The starting design is a 117-residue nanobody modelled against a helical face of the CdvA-like coiled-coil domain-containing protein from Thermoprotei. All the structures here, and every gain, loss or lack of effect, are computed estimates rather than measurements.

Target: MIREFSNVKDLIGYIDSKLMDLRKEFGEVIRYVEELRRKAEAQKKISSILTKLGAEARLVTQAVEIDLKSVKIAFNPSAEYELRYYERYIEDLNQKINKLASMRKDLDAVSTELSELPARIIVMLKDDIPDLIILKL

Starting nanobody: EVQLVESGGGLVQPGGSLRLSCVGSGRINSADVMGWYRQAPGQEPEFLARIIGTFLTKYADSVKGRFTISRDLAKSTVYLQMDYLKPEDTAVYYCNANFYEDNDEAWGQGTQVTVSS

Predicted complex (target, then binder):
């Protein structure tokens, strides 16, 4: 996506707003994953007990994954299955937060100088994160 | 204010093991990410490992399979278990904590690790 910002302050405001949203989501997802970890541990204990009682693998047959080419559908997955995907999601969130935070810091160091330029601010965004900032006189 | 104190460094022979501890004060249990870095004299600091929350770990390729990060909230401590140590692991080791809510970062003073035959 390509966006034009009226000034450096508006661009910094966009970055600050995006950081706030990502950090809020990060906290929410971490709390849910802590719940999933407890559930996964309990499921492992149940599976171990049932194996000792001779009831191998019956719980596994109720989870189904359907691959629709462009997307996967997971029906009633185990907590351990969900954890693998949520952990990837958290890593992606963390990388986005770190990139935006570094960018915010770097822009703050030059914001006065950029504000003095009589230039249009055109930003190429990748996944809502600035990839290139174009200053056109 | 958060303070971080590393311990567990020392002299060890090649192939040996050490466990570093980083004890945090204050609000350290609310840190979103904690990690370990090292710096040898005359070199740039090197990322080693980080842990998100208490469970989601990542390692630099140079230490993957040899080092293990863990976190114990009850003790306000993050650990770095270092196995199969090599002379090139000789450095000052630092722990670090990040607080996303207020964009704050804390660093420890460092602990020396020396791997020598």
């Amino acid at each position: 996506m390509i966006r034009e910002f009226s000034n450096v302050k508006d661009l910094i405001g966009y970055i600050d707003s995006k950081l706030m949203d990502l950090r809020k989501e990060f906290g929410e997802v971490i709390r849910y994953v802590e719940e999933l970890r407890r559930k996964a541990e309990a499921q492992k204990k149940i599976s171990s007990i049932l194996t000792k009682l001779g009831a191998e693998a019956r719980l596994v047959t109720q989870a189904v994954e359907i691959d629709l080419k462009s997307v996967k559908i997971a029906f009633n997955p185990s907590a351990e299955y969900e954890l693998r995907y949520y952990e990837r999601y958290i890593e992606d969130l963390n990388q986005k937060i770190n990139k935006l935070a570094s960018m915010r810091k770097d822009l703050d160091a030059v914001s006065t100088e950029l504000s003095e330029l009589p230039a249009r601010i055109i930003v190429m965004l990748k996944d809502d994160i600035p990839d290139l900032i174009i200053l056109k006189l | 204010e958060v303070q971080l104190v590393e311990s567990g460094g020392g002299l060890v022979q090649p192939g040996g093991s050490l466990r570093l501890s980083c004890v945090g004060s204050g609000r350290i249990n609310s840190a979103d990410v904690m990690g370990w870095y090292r710096q040898a004299p005359g070199q740039e600091p090197e990322f080693l490992a980080r842990i998100i929350g208490t469970f989601l770990t990542k390692y630099a390729d140079s230490v993957k399979g040899r080092f293990t990060i863990s976190r114990d909230l009850a003790k306000s401590t993050v650990y770095l278990q270092m196995d199969y140590l090599k002379p090139e692991d000789t450095a000052v080791y630092y722990c670090n904590a990040n607080f996303y809510e207020d964009n704050d970062e804390a660093w420890g003073q460092g602990t020396q690790v020396t791997v020598s035959s």

Numbering is sequential along each chain, with no antibody scheme applied. In CDR1, D32 rests against target F26. In CDR2, R50 forms a salt bridge with target E91, while I52 touches target F26, I90 and N94. F55 lies against target V33, R37 and I90, and L56 against target E87, I90 and E91. In CDR3, Y100 contacts target R23, F26 and I97, hydrogen bonds to N94 and N98, and makes a backbone hydrogen bond with R23. Nanobody N103 also touches and hydrogen bonds to that arginine.

## Mutant 1: position 55

The change is F to L at position 55, where the CDR2 phenylalanine meets target V33, R37 and I90. It is predicted to be strongly deleterious, and the nanobody can no longer be placed reliably. Leucine is still hydrophobic, so the missing ingredient may be the reach and flat face of the ring.

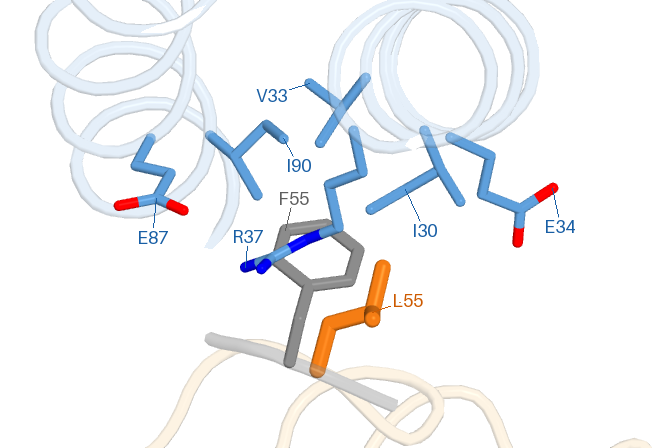
F to L at position 55 near target V33, R37 and I90, with the old side chain in gray, the new one in orange and target residues in blue. The close-ups each come from a single predicted structure, whose polar contacts are dashed; a bond that most other predictions lack is treated as absent in the text.

## Mutant 2: position 55

F to Y at position 55 adds a hydroxyl to the same ring beside target V33, R37 and I90. This mutant comes out ahead in the prediction and becomes the working design.

The tyrosine keeps target R37, gives up V33 and I90, and now touches and hydrogen bonds to E87. Nearby, nanobody I52 trades target I90 for E91, and L56 retains only target E87. An aromatic ring with a hydrogen bond donor probably suits this charged patch well enough to offset the lost hydrophobic contact.

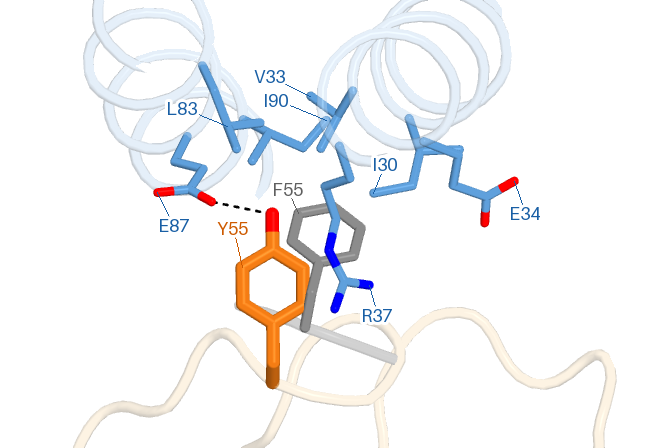
F to Y at position 55, shown with target V33, R37, E87 and I90.

## Mutant 3: position 52

I to M at position 52 replaces a CDR2 residue that now touches target F26, E91 and N94. The change is predicted to be neutral, so isoleucine stays. Methionine keeps those neighbours and adds target I90, while nanobody T54 gains hydrogen bonds to target E34. The extra contacts bring no clear advantage, and the structure does not show why.

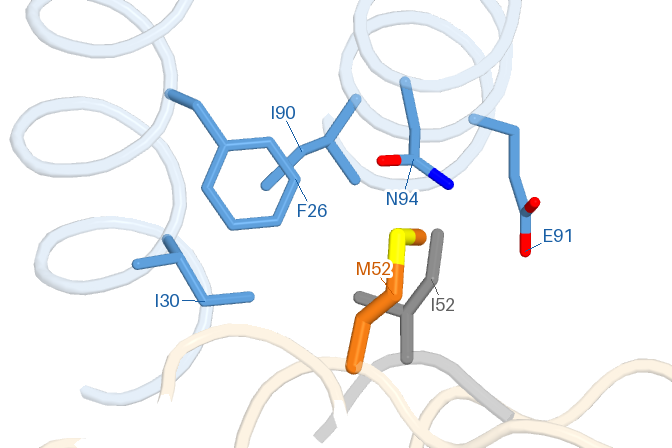
I to M at position 52, with target F26, I90, E91 and N94.

## Mutant 4: position 56

L to R at position 56 puts a positive charge where the CDR2 leucine touches target E87. The predicted effect is sharply negative, with no dependable binding arrangement, and the change is dropped. A salt bridge looks attractive on paper, but the long arginine may simply not fit where the compact leucine does.

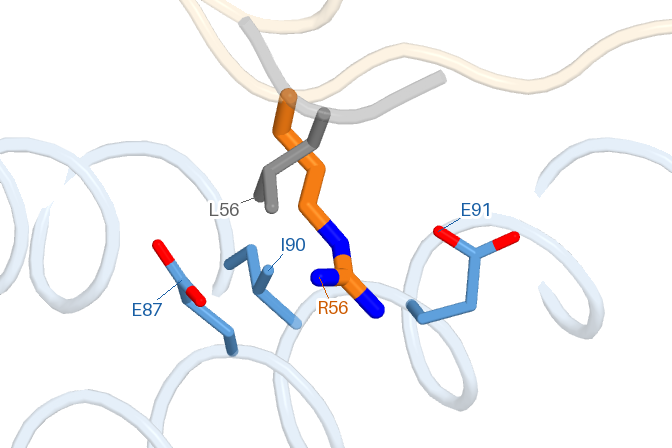
L to R at position 56, beside target E87, I90 and E91.

## Mutant 5: positions 55 and 100

Here the changes are Y to D at position 55 and Y to Q at position 100. In the working design, Y55 touches target R37 and hydrogen bonds to E87, while Y100 lies against target R23, F26 and I97 and hydrogen bonds to N94.

The result is a far poorer predicted binder with an uncertain placement, and it is discarded. Both rings are gone, and aspartate could repel target E87, but the two effects cannot be separated.

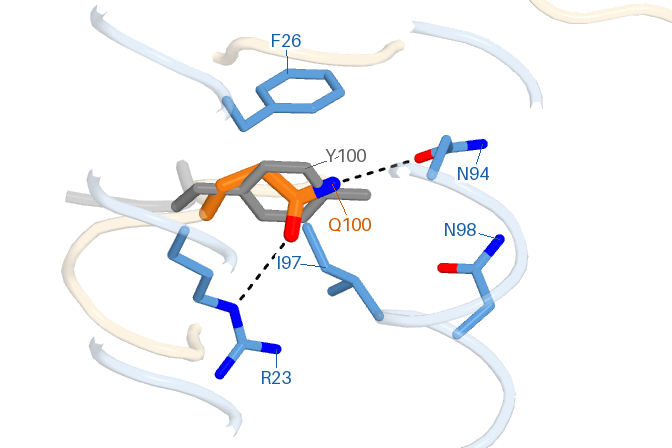
Y to Q at position 100, with target R23, F26, N94, I97 and N98.

## Mutant 6: positions 52 and 57

This mutant combines I to Q at position 52 with T to D at position 57. The isoleucine contacts target F26, E91 and N94, whereas the CDR2 threonine only grazes E91.

It comes out far behind in the prediction, without a trustworthy complex, and neither change is kept. Glutamine may be too polar beside target F26, or aspartate may be unwelcome near target E91, or both.

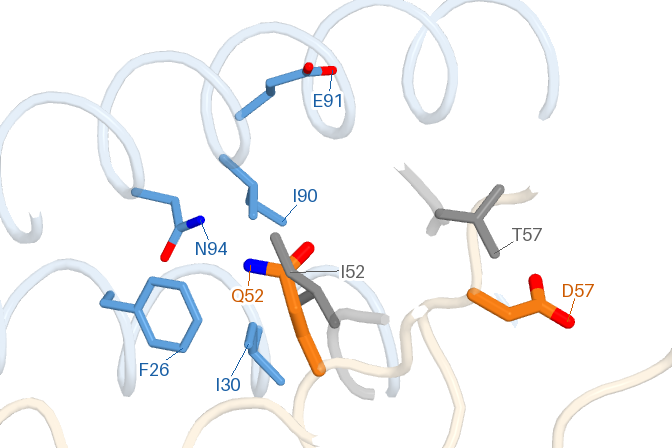
I to Q at position 52 and T to D at position 57, near target F26, I90, E91 and N94.

## Mutant 7: position 52

I to F at position 52 brings a ring to the spot against target F26, E91 and N94. The predicted effect is negligible, and the working design is unchanged.

Phenylalanine adds target I90. Nanobody T54 gains a hydrogen bond to target E34 and L56 reaches target V33, but Y55 leaves target E87 for L83. These gains and losses may cancel. Taken with methionine, this suggests that position 52 accepts various hydrophobic shapes.

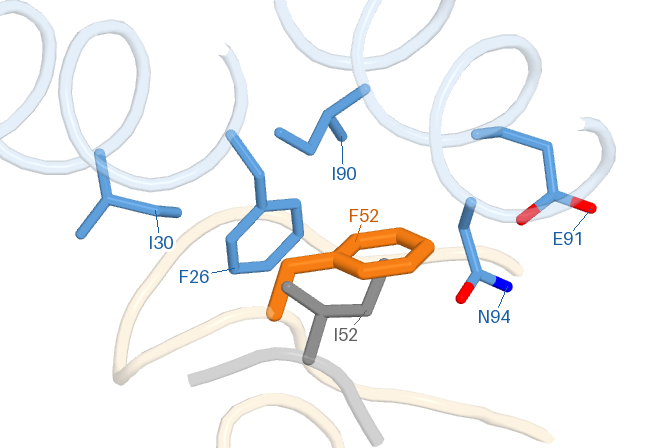
I to F at position 52, shown with target F26, I90, E91 and N94.

## Mutant 8: positions 50 and 100

R to P at position 50 comes with Y to K at position 100. The arginine now has only marginal contact with target E91 and N94, while the tyrosine covers target R23, F26 and I97 and hydrogen bonds to N94.

The pair is predicted to be severely deleterious, leaves the docking unresolved and is set aside. Proline could distort the strand leading into CDR2, and lysine swaps a ring for a positive charge near target R23. Either might be responsible.

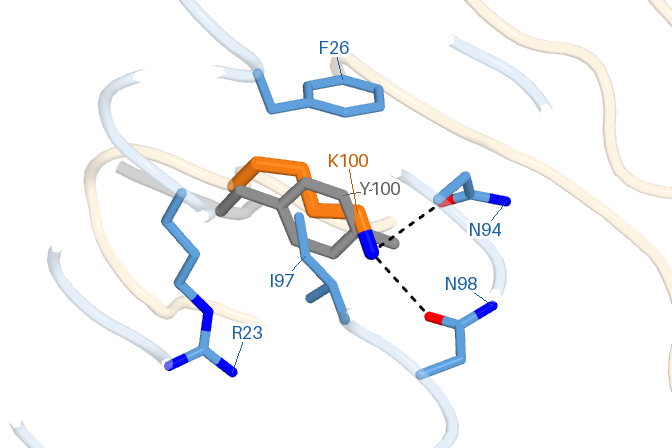
Y to K at position 100, among target R23, F26, N94, I97 and N98.

## Mutant 9: position 50

R to H at position 50 shortens the side chain that brushes target E91 and N94. The mutant comes out about level in the prediction, so arginine remains. Histidine hydrogen bonds to target E91, which nanobody L56 and K58 now touch too. A full positive charge seems unnecessary here, at least when another polar partner is available.

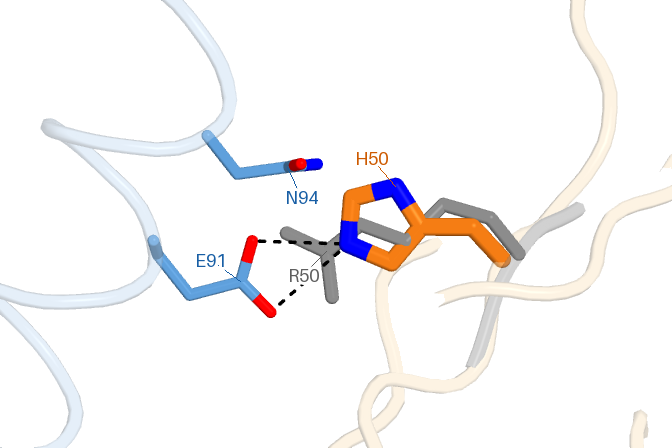
R to H at position 50, with target E91 and N94.

## Mutant 10: positions 32 and 56

The changes are D to V at position 32, which touches target F26, and L to R at position 56, which touches target E87. This is a much poorer predicted binder, with no reliable position on the target, and it is not kept. The arginine caused a similar loss on its own, so we learn little about valine beyond its failure to rescue the design.

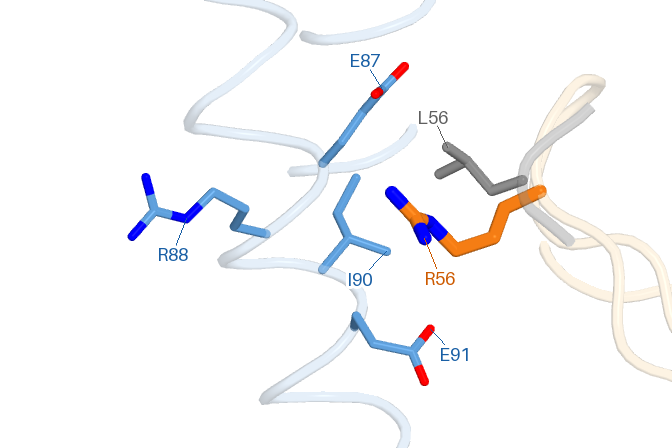
L to R at position 56, near target E87, R88, I90 and E91.

## Mutant 11: positions 55 and 100

Y to H at position 55 is paired with Y to E at position 100. The first tyrosine meets target R37 and hydrogen bonds to E87, and the second meets target R23, F26 and I97 and hydrogen bonds to N94.

The predicted effect is strongly negative, no convincing complex emerges, and both tyrosines stay. Histidine may fall short of target E87, while glutamate is probably a poor cover for target F26 and I97. The share due to each is unknown.

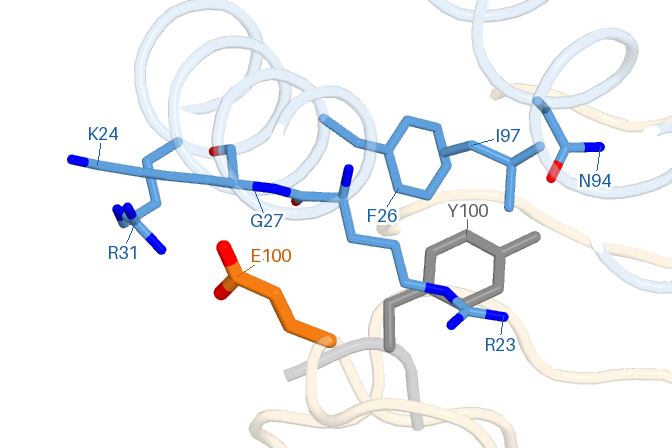
Y to E at position 100, with target R23, F26, R31, N94 and I97.

## Mutant 12: position 100

Y to H at position 100 alters only the ring that lies against target R23, F26 and I97 and hydrogen bonds to N94. The mutant comes out behind in the prediction and is not adopted.

Histidine preserves the contacts with target F26 and I97 and the hydrogen bond to N94. It makes a backbone hydrogen bond with target R23 but no longer packs against it, and nanobody I52 loses target F26. The smaller, more polar ring probably fills this site less well.

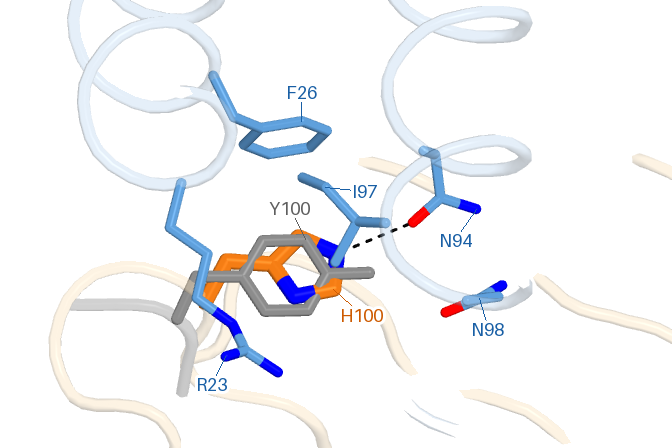
Y to H at position 100, shown with target R23, F26, N94, I97 and N98.

## Mutant 13: positions 32 and 103

D to I at position 32 accompanies N to H at position 103. The aspartate touches target F26, and the asparagine hydrogen bonds to target R23. Together the changes are predicted to be highly deleterious, and both are discarded.

The new isoleucine contacts target F26 and I30, and nanobody V33 reaches F26. I52 gains target I30 and I90 but loses E91. Histidine touches target R23 without the hydrogen bond. Losing that bond, or the charge at position 32, could outweigh the added hydrophobic contact, though neither change is isolated.

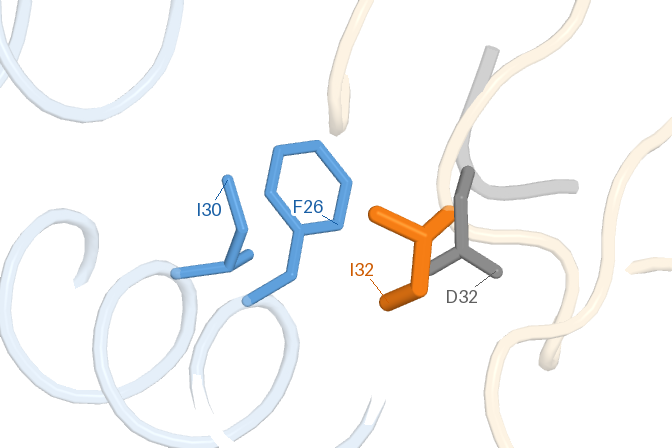
D to I at position 32, beside target F26 and I30.

## Mutant 14: position 56

L to F at position 56 enlarges the side chain next to target E87. The mutant falls far behind in the prediction, so leucine stays.

Phenylalanine touches target V33, E87 and I90, and nanobody Y100 gains hydrogen bonds with target R23 and N98. However, I52 loses target E91, and Y55 shifts to target L83, giving up its hydrogen bond to E87. That bond also vanished in the neutral mutant 7, so it is unlikely to be the whole explanation. Since arginine fares badly too, this position may have little room for larger residues.

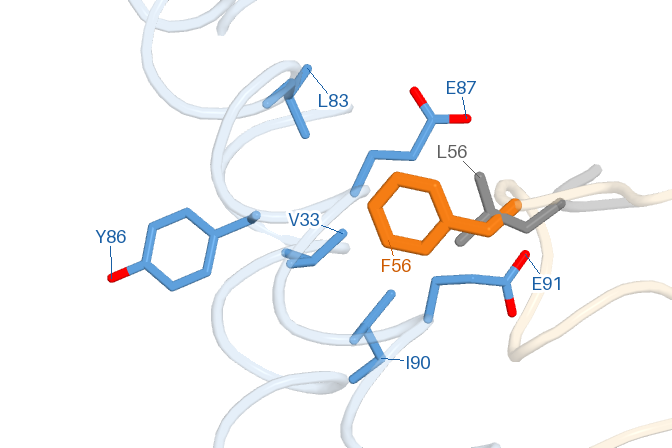
L to F at position 56, with target V33, L83, E87 and I90.

## Mutant 15: positions 32 and 53

D to E at position 32 is combined with G to L at position 53. The aspartate rests against target F26, while the CDR2 glycine has no consistent target contact. The pair is predicted to be beneficial, and this becomes the working design.

Glutamate keeps target F26, and leucine reaches target I30 and E34. Nanobody V33 also contacts F26, and Y100 sits against target N94 and hydrogen bonds to N98. Leucine plausibly fills unused space while glutamate preserves the charge, but neither can be credited alone.

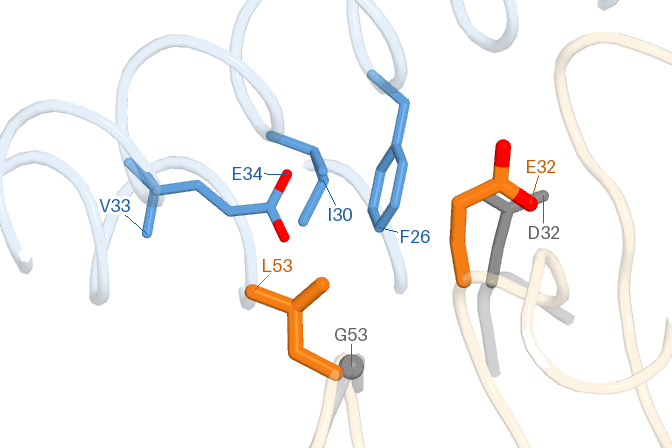
G to L at position 53 and D to E at position 32, with target F26, I30, V33 and E34.

## What the predictions favor

The best design overall is mutant 15, carrying E32, L53 and Y55. It is a far better predicted binder than the start, with a confidently modelled interface.

Final nanobody: EVQLVESGGGLVQPGGSLRLSCVGSGRINSAEVMGWYRQAPGQEPEFLARIILTYLTKYADSVKGRFTISRDLAKSTVYLQMDYLKPEDTAVYYCNANFYEDNDEAWGQGTQVTVSS

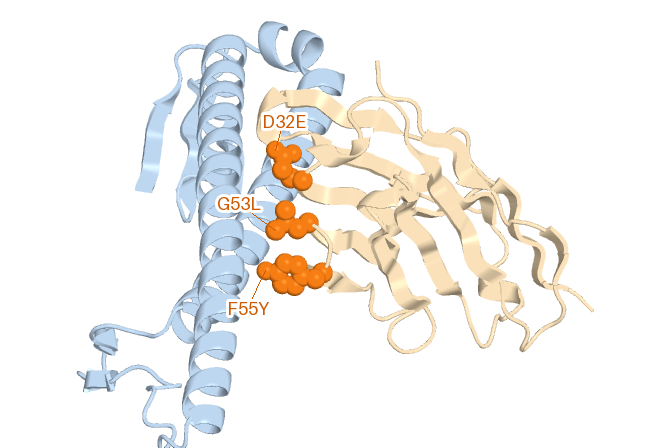
The final complex, with the target in pale blue, the nanobody in pale orange and side chains that differ from the start as orange spheres.

The predictions favor a tyrosine at each end of the nanobody's contact surface. Y55 offers a ring to target R37 and a hydroxyl to E87, while Y100 covers target R23, F26 and I97 and hydrogen bonds to N94 and N98. Between them, position 52 does about equally well with isoleucine, methionine or phenylalanine against target F26, and position 56 prefers leucine to the larger residues tried. Leucine at 53, over target I30 and E34, is favored together with glutamate at 32.

Polar partners complete the modelled interface. Nanobody R50 forms a salt bridge with target E91, though histidine served about as well earlier. N103 hydrogen bonds to target R23, and the unchanged E101 touches target G27 and forms a salt bridge with R31.

The predictions argue against replacing either tyrosine with the smaller or charged residues tried, enlarging position 56, or assuming that more contacts or an opposite charge will be enough to improve a design.